The nanobody covers a largely acidic face of a carrier domain-containing protein from Alteromonadales. This face is built from helices and an adjoining loop, with aromatic side chains and a lysine among its glutamates.

Target sequence: MADFKEVYEEIVELILELKDFEEEDISAGMSFEELSLDSLDFIEMQVSMKKKFQVVIKPEVFESGEISTLSQMCDYVVSLQEEAVA

Starting nanobody: DVQLVESGGGLVHPGGSLRLSCAASGRTSHVLLDGWFRQAPGKDREFVAAITWNGRLTYYADSVQGRFTISRDNDKNSVYLQMNSLKPEDTAVYYCAASDDVPGPTLVEQYDYWGRGTQVTVSS

Residues are numbered sequentially along each chain, without an antibody numbering scheme. All structures here are predictions, and every outcome comes from comparing modelled interfaces rather than from measurement.

At the start, the nanobody's CDR1 lies along target Phe4, Lys5 and Tyr8. CDR2 reaches from there to target Glu9, Glu23 and Glu24, while CDR3 meets the target loop around Ser27 and Ala28. Every mutation is in the nanobody and is made on the baseline, the best design up to that point.

W53T, in CDR2, is predicted to impair binding. Trp53 lies across target Lys5, Tyr8 and Glu9, and with threonine the model cannot place the nanobody reliably. A short, branched side chain probably covers too little of the helix to replace the broad indole ring.

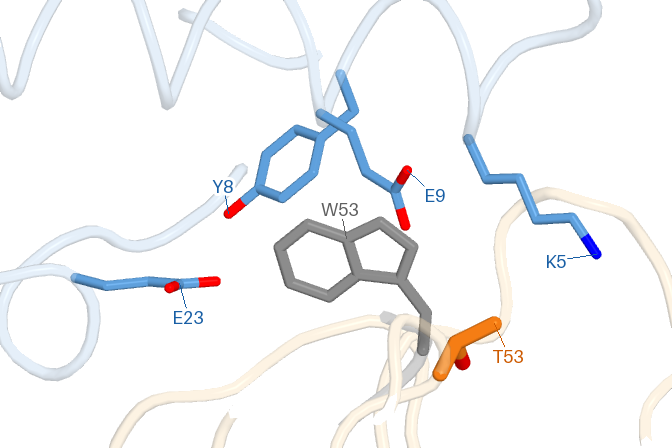
W53T near target Lys5, Tyr8, Glu9 and Glu23, with the old side chain in gray, the new one in orange and target residues in blue. Only one of the repeated predictions is pictured each time, with dashes for its possible hydrogen bonds; the text goes by what most predictions agree on, which may be fewer bonds.

D112A, in CDR3, outperforms the starting design in silico and becomes the baseline. Neither aspartate nor alanine keeps a consistent contact with the target. Nearby, nanobody Asp101 trades a hydrogen bond to the target's Gly29 backbone for one to Ser27. Shedding a negative charge may help against an acidic partner, though the effect would be indirect.

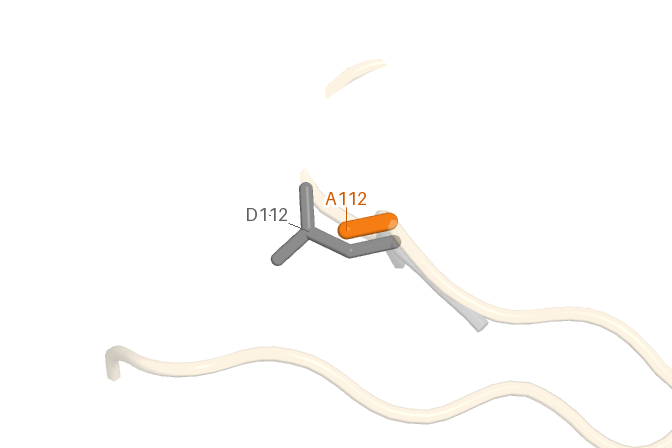
D112A, with no target residue close enough to be drawn.

With L57W, in CDR2, predicted binding is much weaker. Leu57 rests against target Glu23 and Glu24, where its hydrocarbon side chain can meet the glutamates' nonpolar stems. The tryptophan variant yields no dependable complex, so there are no new contacts to explain the loss in this baseline.

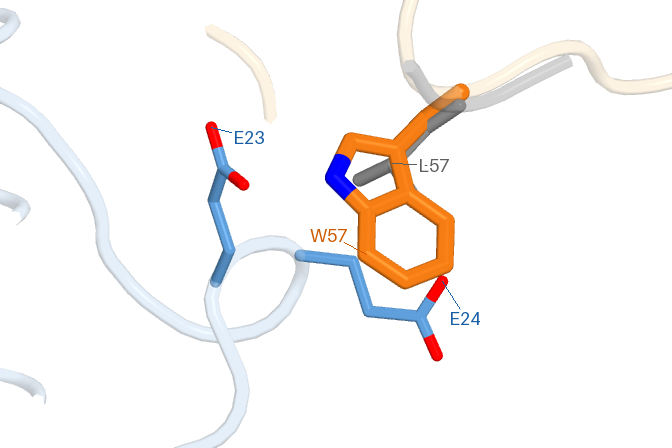
L57W beside target Glu23 and Glu24.

Y59V, also in CDR2, leaves predicted binding essentially unchanged and is not kept. Tyr59 only grazes target Glu24, and valine makes no lasting contact. The ring appears to contribute little at this edge of the interface.

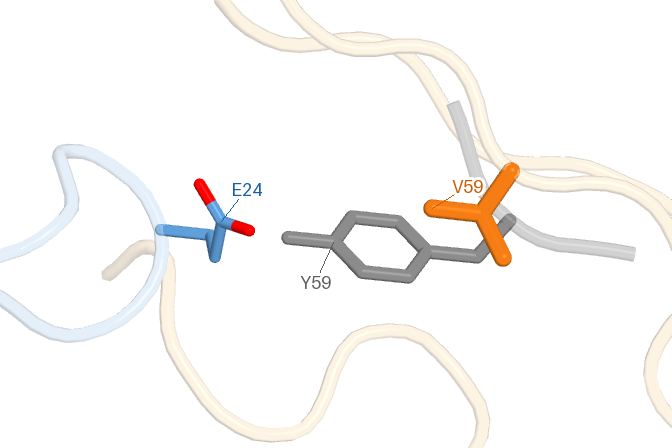
Y59V near target Glu24.

L57P is predicted to bind far worse. Leucine's contact with target Glu23 and Glu24 gives way to an uncertain binding arrangement. Proline has less reach, lacks a backbone NH and restricts the chain, any of which could disturb this part of CDR2.

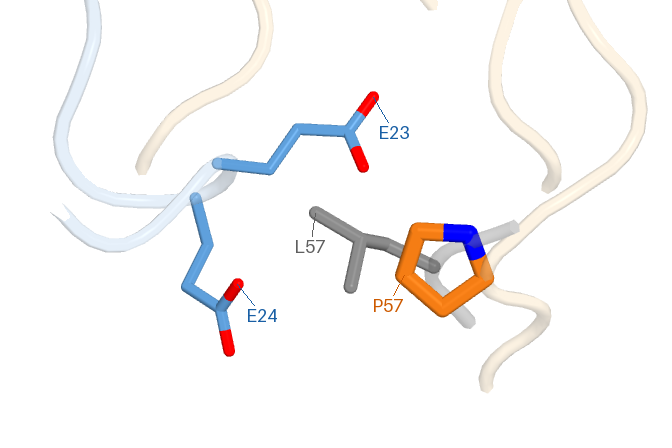
L57P beside target Glu23 and Glu24.

P103S, in CDR3, underperforms the baseline in silico. Pro103 sits against target Ile26 and Ser27, whereas serine only brushes Ser27. Nanobody Val102 moves against Ser27, and Asp101 swaps its Ser27 hydrogen bond back for the one to the Gly29 backbone. Proline likely supplies both a compact nonpolar surface and the stiffness that positions its neighbours.

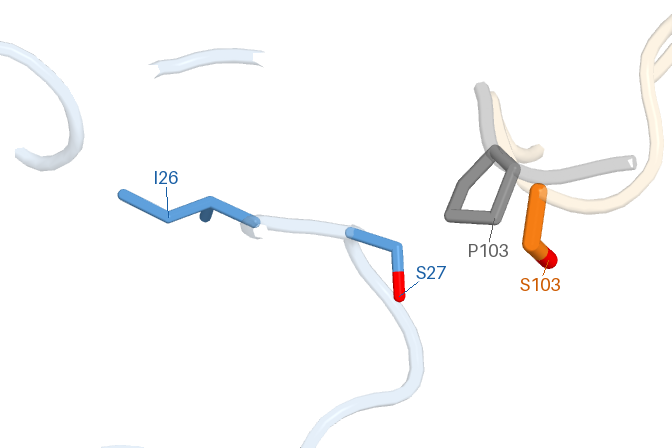
P103S next to target Ile26 and Ser27.

Together, the CDR2 mutations W53Y and Y59P are predicted to improve binding, and both enter the baseline. Tyr53 keeps tryptophan's contacts with target Lys5 and Glu9, gives up Tyr8, and gains contact and a hydrogen bond with Glu6. Pro59 stays clear of the target, losing tyrosine's faint touch on Glu24.

CDR1 shifts as well: Ser29 meets target Asp3 and forms a backbone-to-backbone hydrogen bond with Lys5, while Leu32 gains contact with Lys5. Nanobody Val31 loses its backbone bond to Lys5, and Asp101 no longer leans on target Ala28. An aromatic ring bearing a hydroxyl plausibly suits the polar helix, but neither mutation is tested alone, so the gain belongs to the pair.

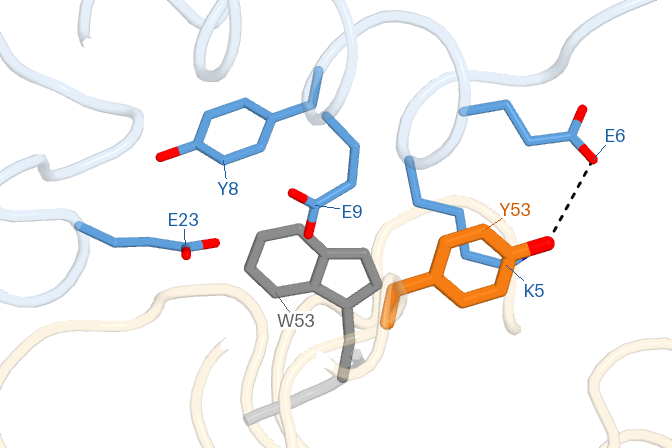
W53Y among target Lys5, Glu6, Tyr8, Glu9 and Glu23.

L32T, in CDR1, is predicted to diminish binding sharply. Leu32 nestles against target Tyr8 and the long stem of Lys5, and the threonine variant finds no reliable placement. A shorter, more polar side chain probably leaves this nonpolar patch poorly filled.

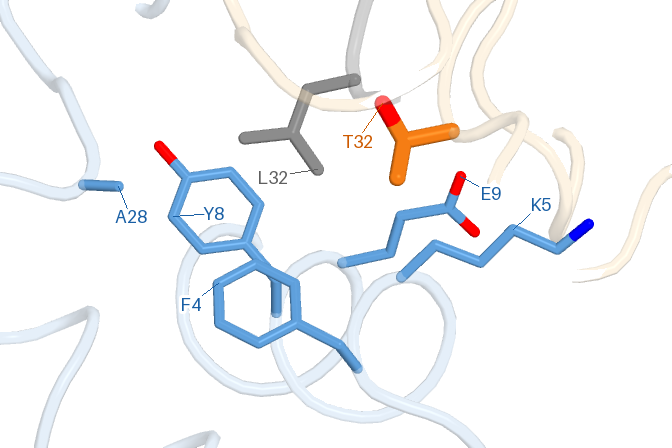
L32T near target Phe4, Lys5 and Tyr8.

L32M is also predicted to bind far worse. Methionine is hydrophobic and long enough to reach target Lys5 and Tyr8, yet the modelled complex again becomes uncertain. Taken with threonine, this suggests that leucine's branched shape matters as well as its nonpolar character.

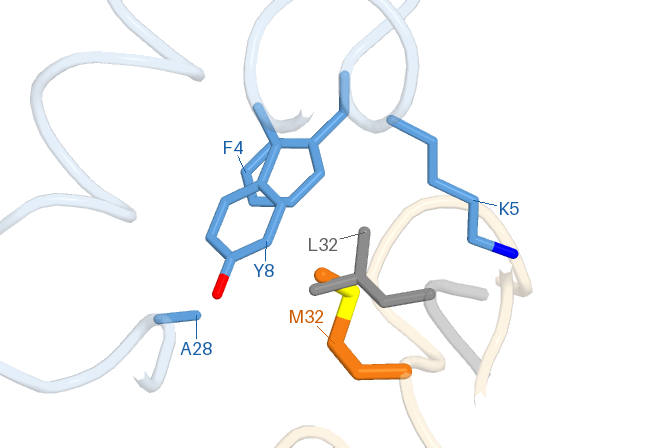
L32M near target Phe4, Lys5 and Tyr8.

When H30I in CDR1 is combined with D101H in CDR3, predicted binding is much weaker. In the baseline, His30 contacts target Phe4, and Asp101 hydrogen-bonds to Ser27 and the Ala28 backbone. The variant replaces a ring at one site and a small carboxylate at the other, and no trustworthy complex emerges. Either change, or both, could be responsible.

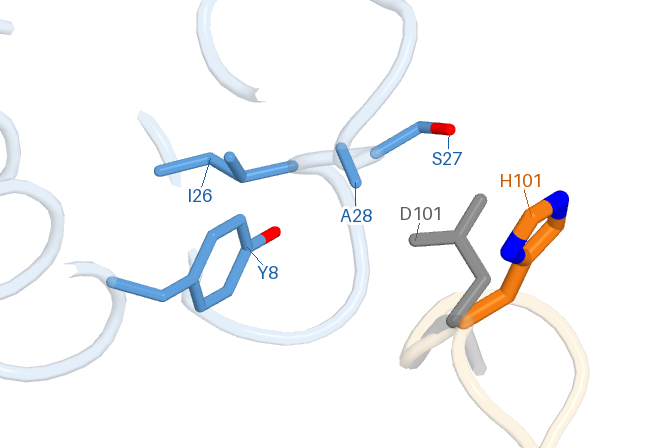
D101H near target Tyr8, Ile26, Ser27 and Ala28, with the variant laid onto the earlier design's pose.

V102F, in CDR3, underperforms by a wide margin in silico. Val102 only skims target Glu23, Glu24 and Ile26, and with phenylalanine the model settles on no clear way of binding. A large rigid ring may crowd the target or displace the flanking nanobody residues Asp101 and Pro103.

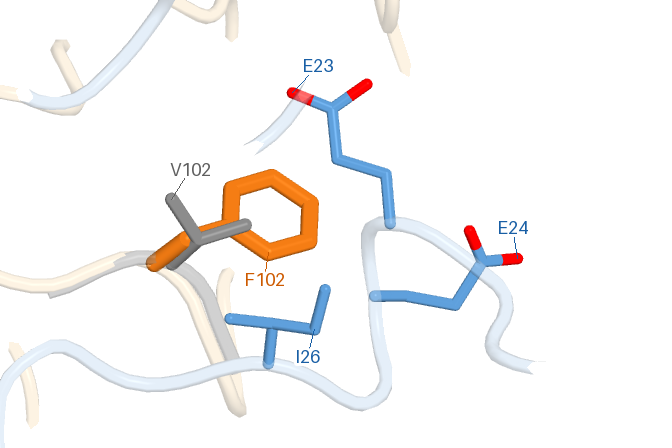
V102F near target Glu23, Glu24 and Ile26.

The pairing of H30W in CDR1 with P103H in CDR3 is predicted to impair binding severely. His30 normally meets target Phe4, and Pro103 meets Ile26 and Ser27. Both replacements are larger, and the nanobody can no longer be positioned with confidence. Crowding or lost loop rigidity is plausible, but the two mutations cannot be separated.

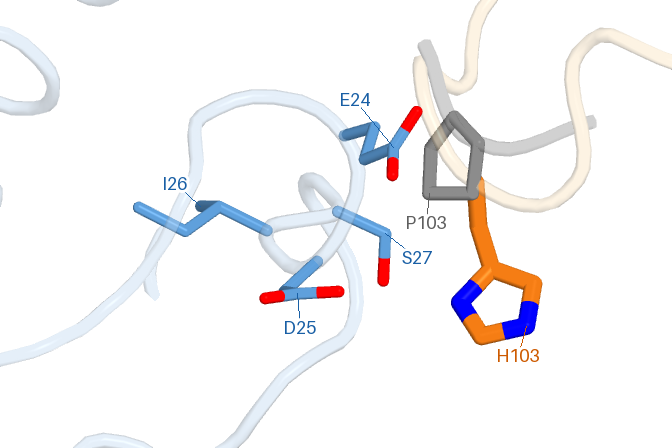
P103H beside target Glu24, Asp25, Ile26 and Ser27.

Y53K with L57D, both in CDR2, is predicted to bind much worse. Tyr53 spans target Lys5, Glu6 and Glu9, and Leu57 now contacts Glu24 alone. The variant has no dependable docking arrangement. Lysine might pair with a glutamate but sacrifices the ring, while aspartate brings negative charge toward Glu24; their separate costs are unknown.

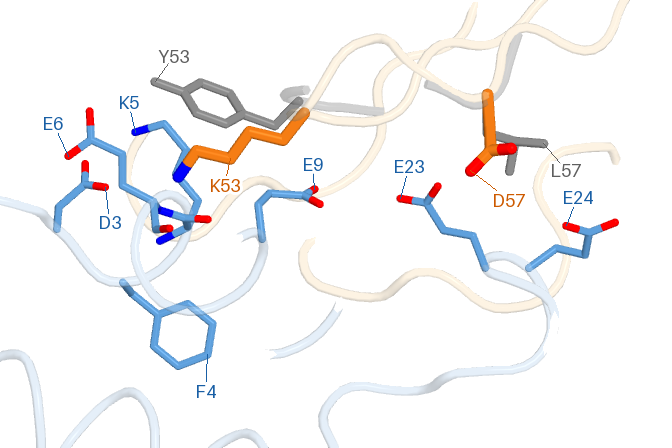
Y53K and L57D near target Lys5, Glu6, Glu9, Glu23 and Glu24, with the variant laid onto the earlier design's pose.

L57W, made on the present baseline, is predicted to boost binding and is carried forward. Where leucine touches only target Glu24, tryptophan covers both Glu23 and Glu24. Nanobody Thr52 also comes against Glu23, and Arg56 gains a salt bridge to target Glu9 and contact with Leu16.

The same mutation was strongly disfavored before Tyr53 and Pro59 arrived. Those changes may let CDR2 sit so that the indole can lie over the glutamate stems. A side chain's value here depends on its neighbours.

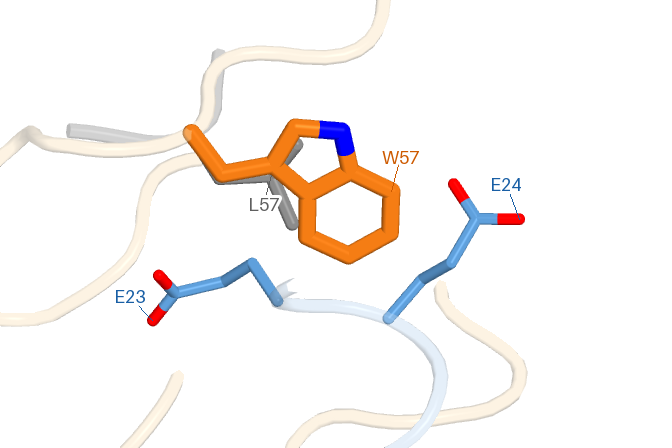
L57W alongside target Glu23 and Glu24.

With G55A in CDR2 and V108P in CDR3, predicted binding is stronger, and both join the baseline. Neither position holds a contact with the target before or after, so contacts do not explain the gain. Both substitutions restrict backbone motion and might steady the loops, though their individual effects are unresolved.

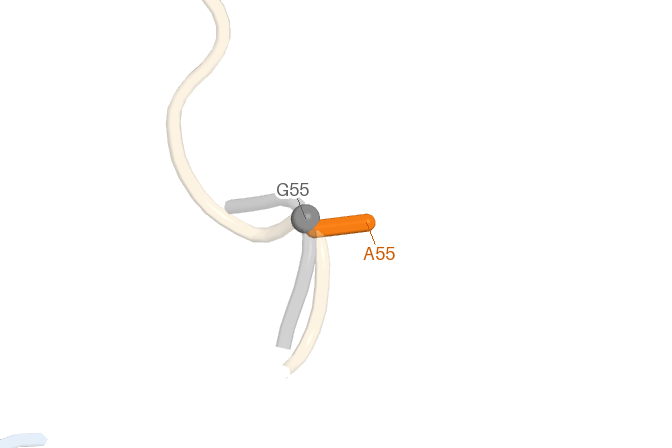
G55A, with no target residue close enough to be drawn.

S29T in CDR1 together with D101T in CDR3 is predicted to diminish binding greatly. Ser29 contacts target Asp3 and bonds to the Lys5 backbone, whereas Thr29 makes only glancing contact with Asp3, Phe4 and Lys5. Thr101 loses aspartate's hydrogen bonds to target Ser27 and Ala28. Two separate anchors loosen at once, so neither mutation can take the blame alone.

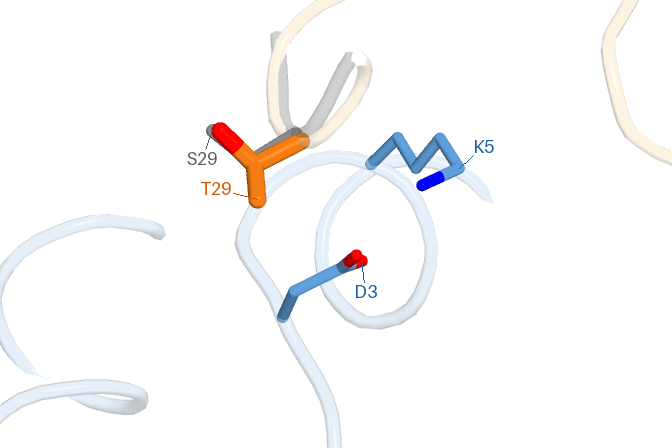
S29T beside target Asp3 and Lys5.

V31Q, in CDR1, falls far short of the baseline in silico. Valine and glutamine both just brush target Lys5, but the neighbours change. Nanobody Thr28 loses its backbone hydrogen bond to Lys5, and Leu32 loses a contact it has by now with target Phe4. Valine probably supports the loop shape that presents these residues.

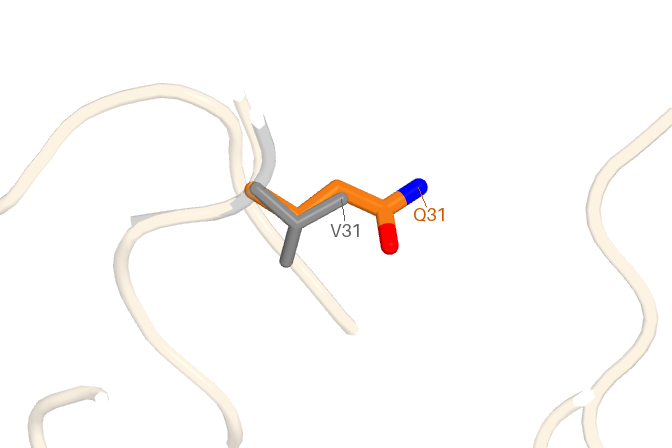
V31Q, with no target residue close enough to be drawn.

For P103L, in CDR3, predicted binding is far weaker. Proline's fit against target Ile26 and Ser27 is replaced by a complex the model cannot resolve with confidence. Since serine also did worse and leucine keeps the nonpolar character, proline's compact ring and constrained backbone seem to be what counts.

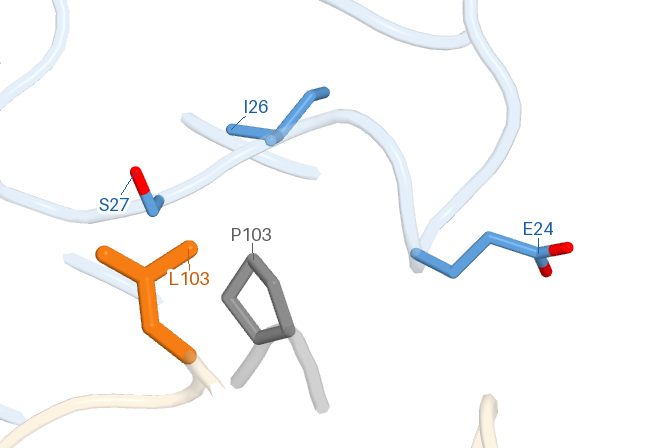
P103L near target Glu24, Ile26 and Ser27.

Y53M, in CDR2, is predicted to impair binding heavily. Tyr53 covers target Lys5, Glu6 and Glu9, with a backbone-mediated hydrogen bond to Glu9, while methionine gives no reliable placement. As with threonine, the likely deficit is a flat aromatic surface to lay across the helix.

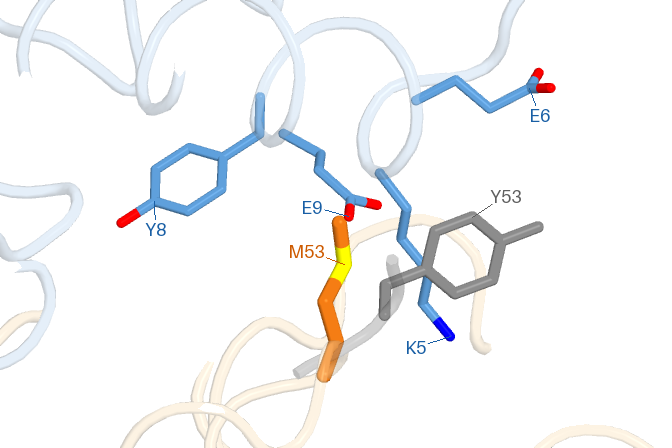
Y53M near target Lys5, Glu6, Tyr8 and Glu9.

The best design overall carries W53Y, G55A, L57W, Y59P, V108P and D112A. It is predicted to bind far better than the starting nanobody, and its interface is modelled with confidence.

Final nanobody: DVQLVESGGGLVHPGGSLRLSCAASGRTSHVLLDGWFRQAPGKDREFVAAITYNARWTPYADSVQGRFTISRDNDKNSVYLQMNSLKPEDTAVYYCAASDDVPGPTLPEQYAYWGRGTQVTVSS

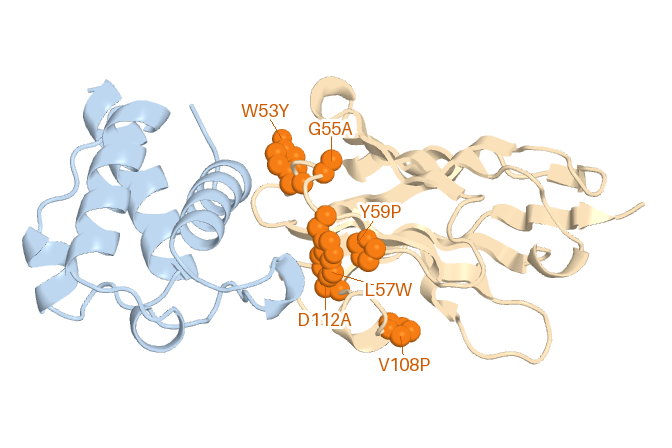
The whole final complex, with the target in pale blue, the nanobody in pale orange and side chains that differ from the start as orange spheres.

Against this target, the predictions favor a CDR1 that holds the Lys5 region through backbone hydrogen bonds from Thr28 and Ser29. His30 meets target Phe4, Val31 appears to shape the loop, and leucine at 32 fits Phe4, Lys5 and Tyr8 where threonine and methionine are poor substitutes.

In CDR2, they favor an aromatic ring at 53, with tyrosine spanning target Lys5, Glu6 and Glu9. Tryptophan at 57 covers Glu23 and Glu24, but is favored only in the background containing Tyr53 and Pro59. Nanobody Arg56, never mutated here, supplies the positive charge that bridges to target Glu9 and Glu23. In CDR3, the favored arrangement is Asp101 bonding to target Ser27 and Ala28, a modest side chain at 102, and proline at 103 against Ile26 and Ser27.

The predictions argue against losing the ring at 53, placing proline at 57, glutamine at 31 or phenylalanine at 102, and replacing Leu32 or Pro103. Variants that alter positions 29, 30 or 101 also fare badly, though each carries a second mutation. Away from the contacts, the predictions favor removing the negative charge at 112 and adding the Ala55 and Pro108 pair, which may stiffen the loops.